Scientist: How does a small helical protein grip a sheet where greasy side chains lie among charged ones? It has to cover the former without leaving the latter buried and unpaired. Our target is a histidine kinase/HSP90-like ATPase domain-containing protein from Streptomycetaceae, possibly just one domain of it.

Target: MIEQPPPVQPLGATWARWSVDVQQEDGVTRLRGYVRRKLTEWEYPEDAEQAFVVCLLVTELVGNALRHGKPILDMVDLLIWSSGGTVAVIVSDASPVGPTLTEAGDTDESGRGLALTVASSTACGWCRNRSGKSIWATVGPEPLTQAEHRLGDLTAARAS

Starting minibinder, 63 residues: MSAKELWQLIVILDNYSSYETAEDALRIIEEMLESADEENKELLEKGREFIRENPEEFEELIR

Colleague: The structures are predicted, and every binding outcome is computed from them rather than measured. Initially, the binder's first helix lays K4, W7, V11 and D14 against the target, while M32, S35, A36 and N40 gather around target W15. Residues are the binder's unless I mark them as the target's. Each mutant is built on the working design and compared with it, and only improvements carry forward.

Scientist: Can you tell me how binding shifts, if at all, with A3R+S35M?

Colleague: It is predicted to shift downward. R3 gains contact with target L73, but M35 only grazes target W15, to which serine makes a hydrogen bond. N40 also loses its bond to the backbone of target R17. The lost bonds may outweigh the added packing.

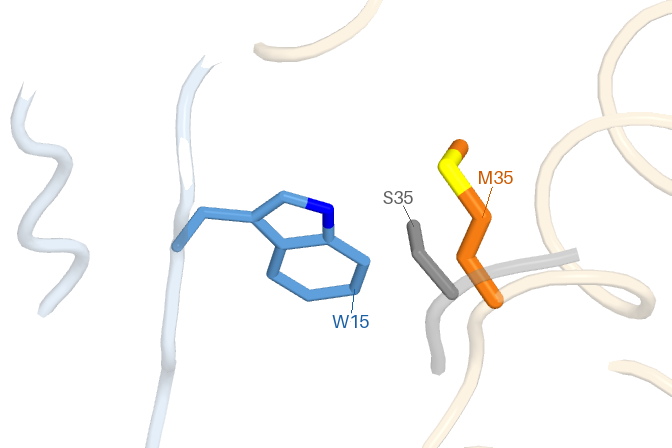
S35M beside target W15, with the old side chain gray, the new one orange and the target blue. The close-ups each come from a single predicted structure, whose polar contacts are dashed; some don't hold up in repeat predictions, and the text doesn't count them.

Scientist: Does V11F+I62E reduce binding?

Colleague: Yes, predicted binding falls sharply. V11 rests against target D77, and I62 in the fourth helix holds target R130 through packing and a backbone hydrogen bond. The mutant has no reliable placement, so crowding by phenylalanine is only a guess.

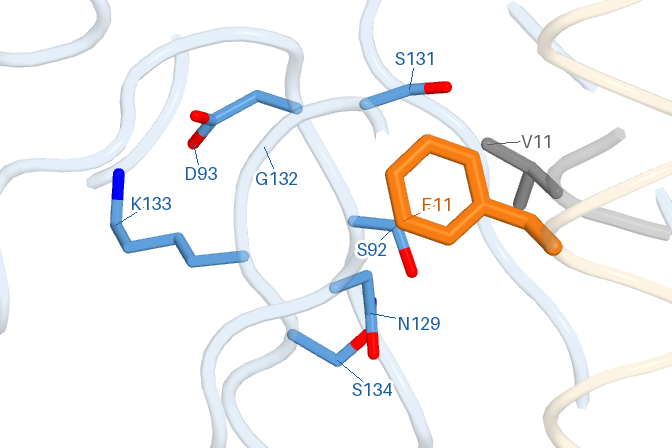
V11F with target S92, D93, S131 and S134.

Scientist: Tighter or looser after A3D+N15Y?

Colleague: Looser, in the prediction. Position 3 skims target L73 either way, while Y15 keeps asparagine's contact with target L79 and adds target I90. These contacts don't explain the decline.

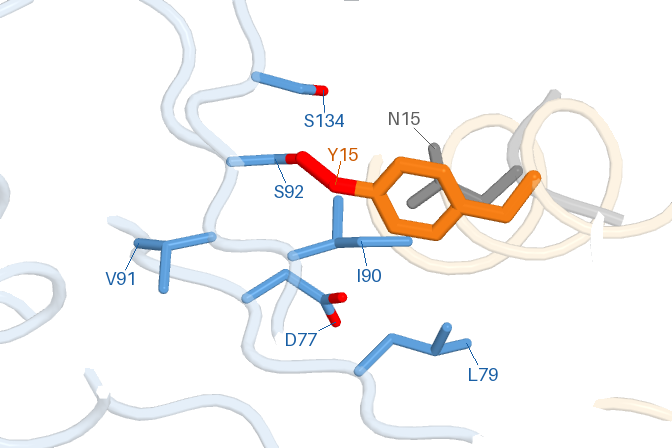
N15Y with target D77, L79, I90 and S92.

Scientist: What's the binding outcome of A36P+N40G?

Colleague: A large predicted reduction. N40, in the third helix, touches target W15 and R17 and hydrogen-bonds to the latter; glycine keeps none of that. In the preceding loop, P36 leaves target W15, and elsewhere N15 leaves target L79. New contacts from E39 to target K38 and from L44 to target W15 apparently cannot compensate.

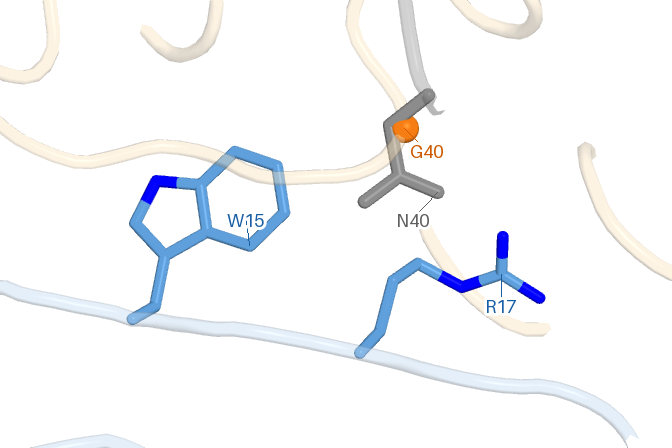
N40G with target W15 and R17.

Scientist: In which direction does W7R+V11S+I62L push binding?

Colleague: Steeply downward, as modelled, with no dependable bound arrangement. W7 normally nestles among target L73, M75, S92 and A94 and hydrogen-bonds to the backbone of target S131. Arginine is probably a poor replacement for that broad ring, but the other substitutions also alter interface residues.

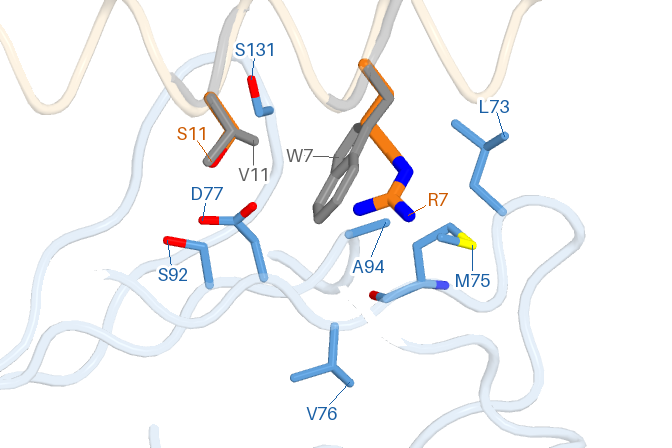
W7R+V11S laid onto the earlier design's pose, with target L73, M75, D77 and S131.

Scientist: How does binding shift, if at all, with K4R+N15Q+A36V?

Colleague: The prediction shifts far downward. R4 keeps lysine's salt bridge to target D21 and adds one to target D74, Q15 adds a hydrogen bond to target S92, and V36 still meets target W15. The contacts look richer and leave the loss unexplained.

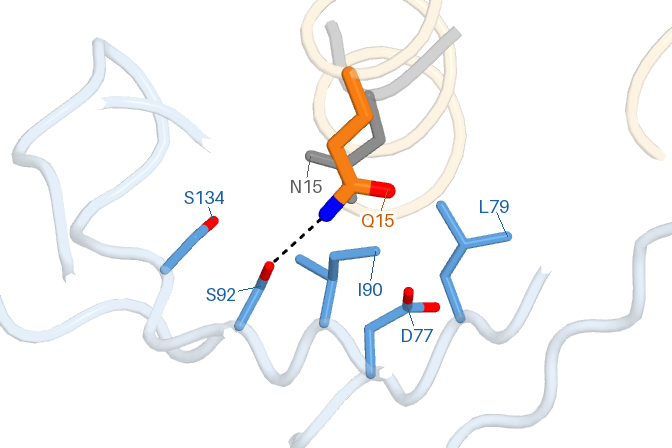
N15Q with target L79, S92 and S134.

Scientist: Does K4W+N40Y reduce binding?

Colleague: Yes, it is expected to reduce it greatly. Tryptophan cannot replace K4's charge pairing with target D21, and tyrosine may be too large for N40's place beside target W15 and R17. Both are inferences, since the mutant's placement is uncertain.

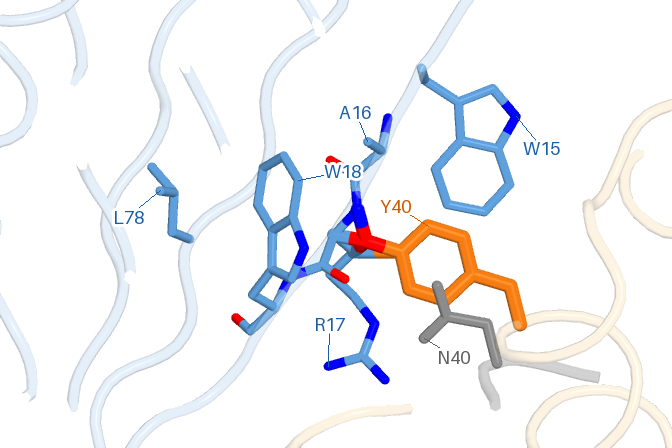
N40Y with target W15, A16, R17 and W18.

Scientist: Tighter or looser after I12L+S35T?

Colleague: Tighter, by prediction, and both join the working design. In the first helix, L12 keeps isoleucine's contact with target R17 and also reaches target W15. In the second, T35 retains a hydroxyl and the hydrogen bond to that tryptophan. Leucine's different branching may cover the ring better, though neither substitution is tested alone.

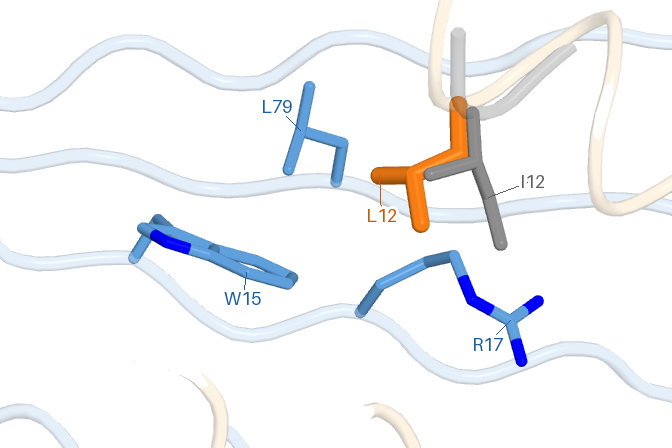
I12L with target W15, R17 and L79.

Scientist: What's the outcome of Y16T+A36L?

Colleague: A reduction in computed binding. Position 16 trades target Q9 for target W15 and L79. L36 still touches target W15, but T35 loses its hydrogen bond there and N40 its packing, suggesting that the bulkier loop residue disturbs its neighbours. Y19 also parts from target R130.

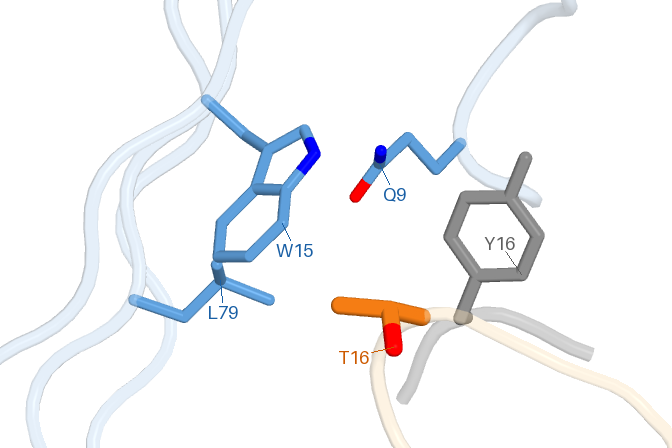
Y16T with target Q9, W15 and L79.

Scientist: Which way does A3E+S17A+R27K push binding?

Colleague: Upward in the prediction, so all three are kept. None of these positions touches the target consistently before or after, and D14 and Y19 actually lose packing against target R130. The contacts offer no explanation for the gain.

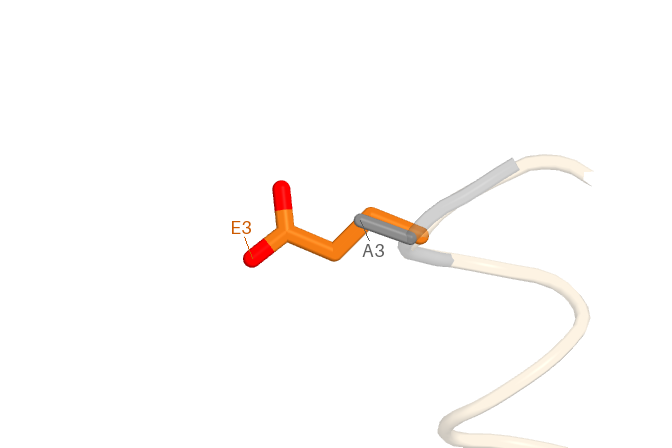
A3E, with no target residue near enough to draw.

Scientist: Can you tell me how binding shifts with D14E+A36Q?

Colleague: It shifts strongly downward in the model. E14 preserves aspartate's salt bridge to target R130 and adds packing and a bond to its backbone, while I10 loses contact with that arginine. Q36 stays against target W15, and E31 and E39 pick up target L154 and W18, respectively. The binder may sit differently, but the cause is unclear.

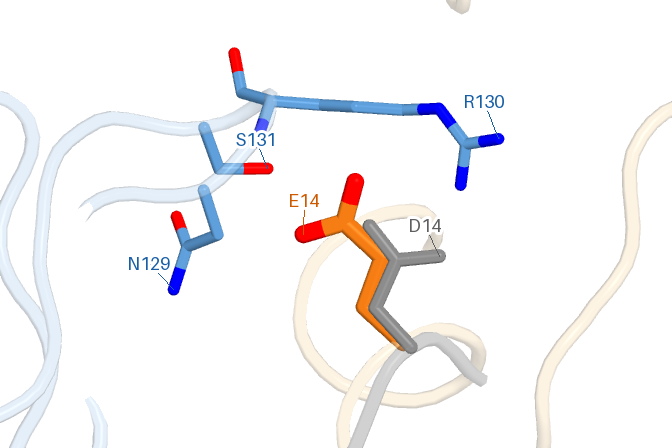
D14E with target N129, R130 and S131.

Scientist: Does D14F+L44Q reduce binding?

Colleague: Yes, the predicted drop is large, and no trustworthy pose emerges. Phenylalanine removes the charge that pairs with target R130. L44 has no consistent target contact at this stage, although a polar replacement could unsettle the binder's own packing.

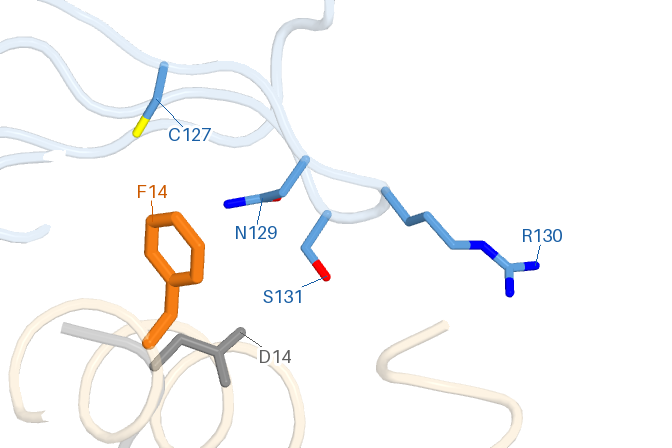
D14F with target C127, N129, R130 and S131.

Scientist: Tighter or looser after Q8E+L43F?

Colleague: Tighter, as predicted, and the working design takes both. E8 keeps glutamine's hydrogen bond to target S19 and adds a salt bridge to target R17. F43 lies against that same arginine, which leucine only brushes. An acid and an aromatic ring both suit arginine's flat, positive end, so either could contribute. Meanwhile, N15 exchanges packing with target L79 for a hydrogen bond to target S134, and D14 and Y19 gain contacts with target R130.

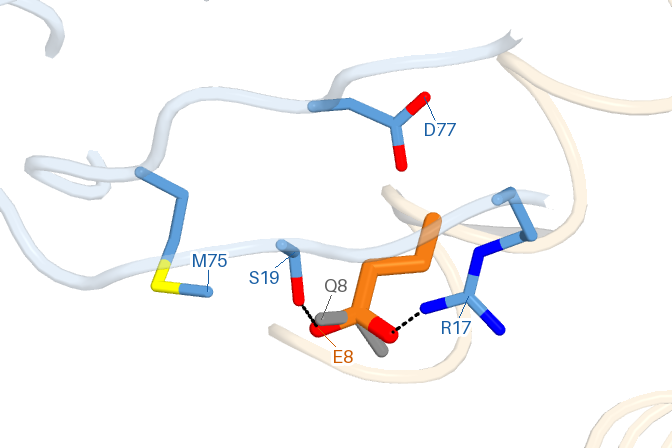
Q8E with target R17, S19, M75 and D77.

Scientist: What's the binding outcome of K4L+D14L+D37E?

Colleague: A severe predicted reduction. The original residues form salt bridges with target D21, R130 and K38, respectively. Leucines cannot maintain the first two, a plausible cause, but the mutant's pose is too uncertain to read new contacts.

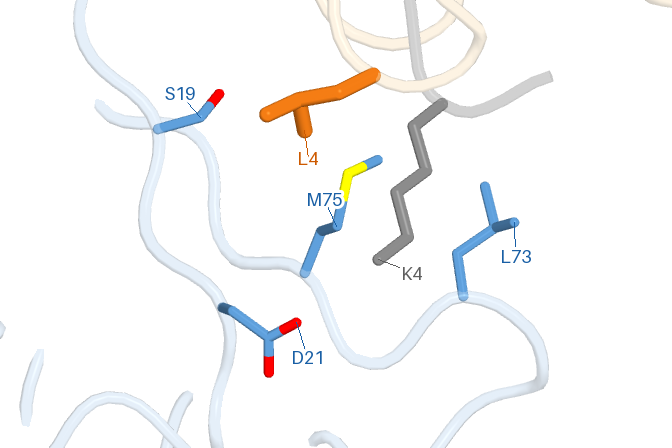
K4L with target S19, D21, L73 and M75.

Scientist: In which direction does V11A+L44I push binding?

Colleague: Far downward, in the computed result. A11 gives up valine's contact with target D77 and scarcely reaches target S92 and S131. L44 by now leans on target W15, which I44 fails to do, and N40 loses its hydrogen bond to target R17. Both patches seem less well filled.

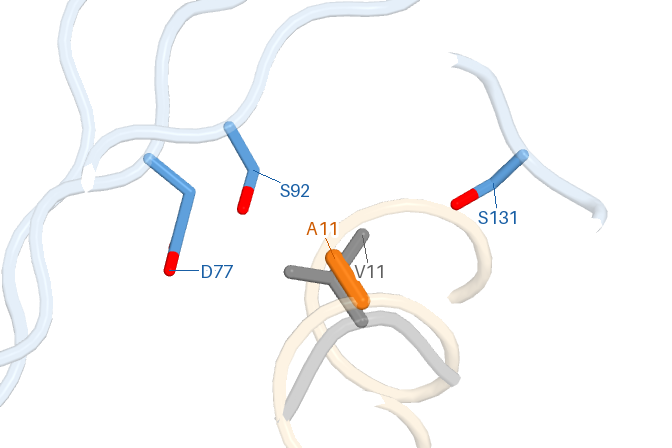
V11A with target D77, S92 and S131.

Scientist: How does binding shift, if at all, with K4M+L12Q?

Colleague: It is predicted to shift sharply downward. M4 retains packing with target M75 but loses the bridge to target D21. Q12 keeps target R17 but lets go of target W15. E8's packing against target R17 also disappears, as do backbone-mediated bonds from M32 and T35 to the target. Losing charge at one position and nonpolar cover at the other could both matter.

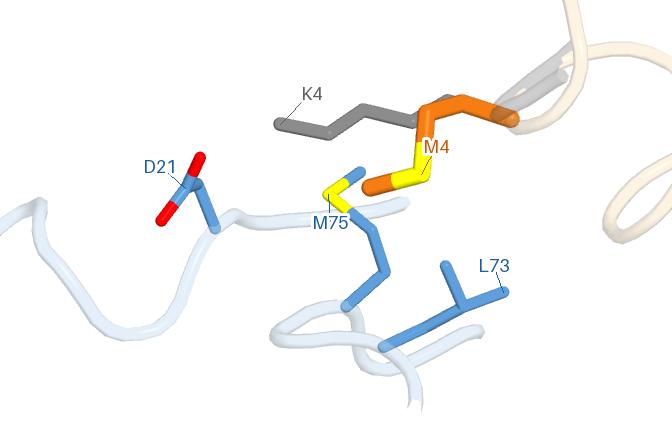
K4M with target D21, L73 and M75.

Scientist: Does V11M+F43L reduce binding?

Colleague: Yes, modelled binding is much weaker. The longer M11 leaves target D77 for target S92, N129 and S131, while L43 barely reaches target R17. The same M32 and T35 bonds vanish. This fits a useful role for F43's ring without isolating it.

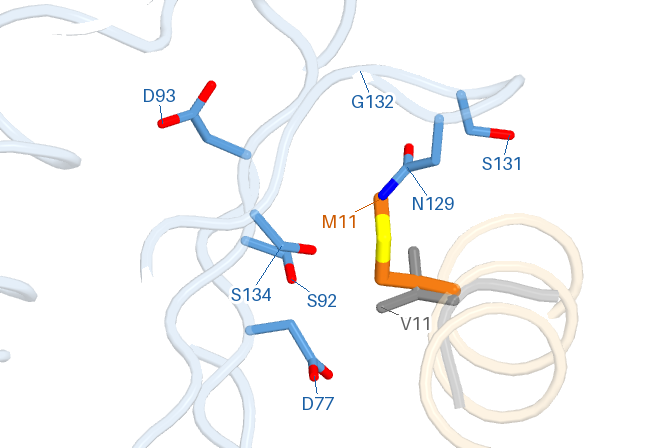
V11M with target D77, S92, N129 and S131.

Scientist: Tighter or looser after L12E+Y16S?

Colleague: Much looser, by prediction. E12 gains a salt bridge to target R17, but abandons target W15 and sits near target D77, where like charges probably repel. S16 loses tyrosine's contact with target Q9, and N40 no longer hydrogen-bonds to target R17.

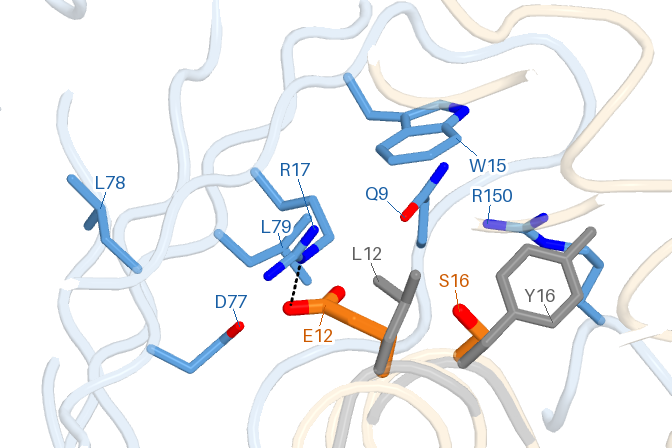
L12E+Y16S with target Q9, W15, R17 and D77.

Scientist: Which design comes out best overall?

Colleague: The one carrying A3E+Q8E+I12L+S17A+R27K+S35T+L43F. Its predicted binding is far better than the start's, and its interface is modelled with confidence.

Final design: MSEKELWELIVLLDNYASYETAEDALKIIEEMLETADEENKEFLEKGREFIRENPEEFEELIR

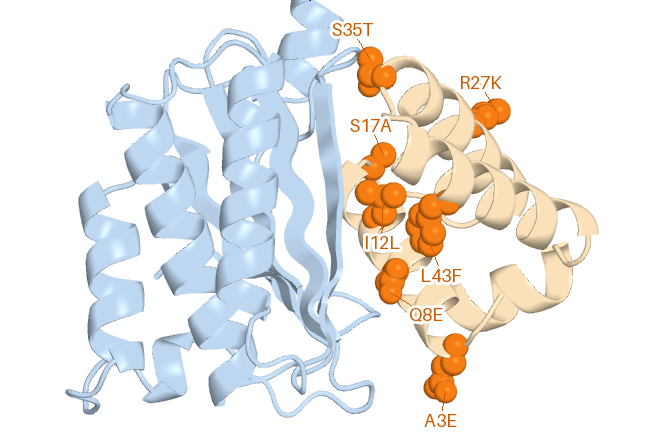
The whole final complex, with the target pale blue, the binder pale orange and side chains that differ from the start as orange spheres.

Scientist: So what does this target want from a binder?

Colleague: Since the substitutions come in groups, preferences at single positions are inferences. Along the first helix, the predictions favor W7's broad ring beside target L73 and M75, with matched charges around it: K4 for target D21, E8 for target R17 and D14 for target R130, which I10 and I62 also cover. Position 11 appears to need valine's compact shape, as mutants with larger or smaller residues there all fare much worse.

Around target W15, they favor nonpolar cover from L12, M32, A36 and L44, plus a hydroxyl at position 35. Next door, target R17 appears best served by N40's small amide and F43's ring alongside E8.

They disfavor replacing A36 with anything larger, making position 12 polar or acidic, shrinking Y16, enlarging N15, and exchanging K4 or D14 for hydrophobic residues. Even mutants that preserve those two charges and add contacts do poorly, so the predictions seem to favor side chains of the fitting size as well as the matching chemistry.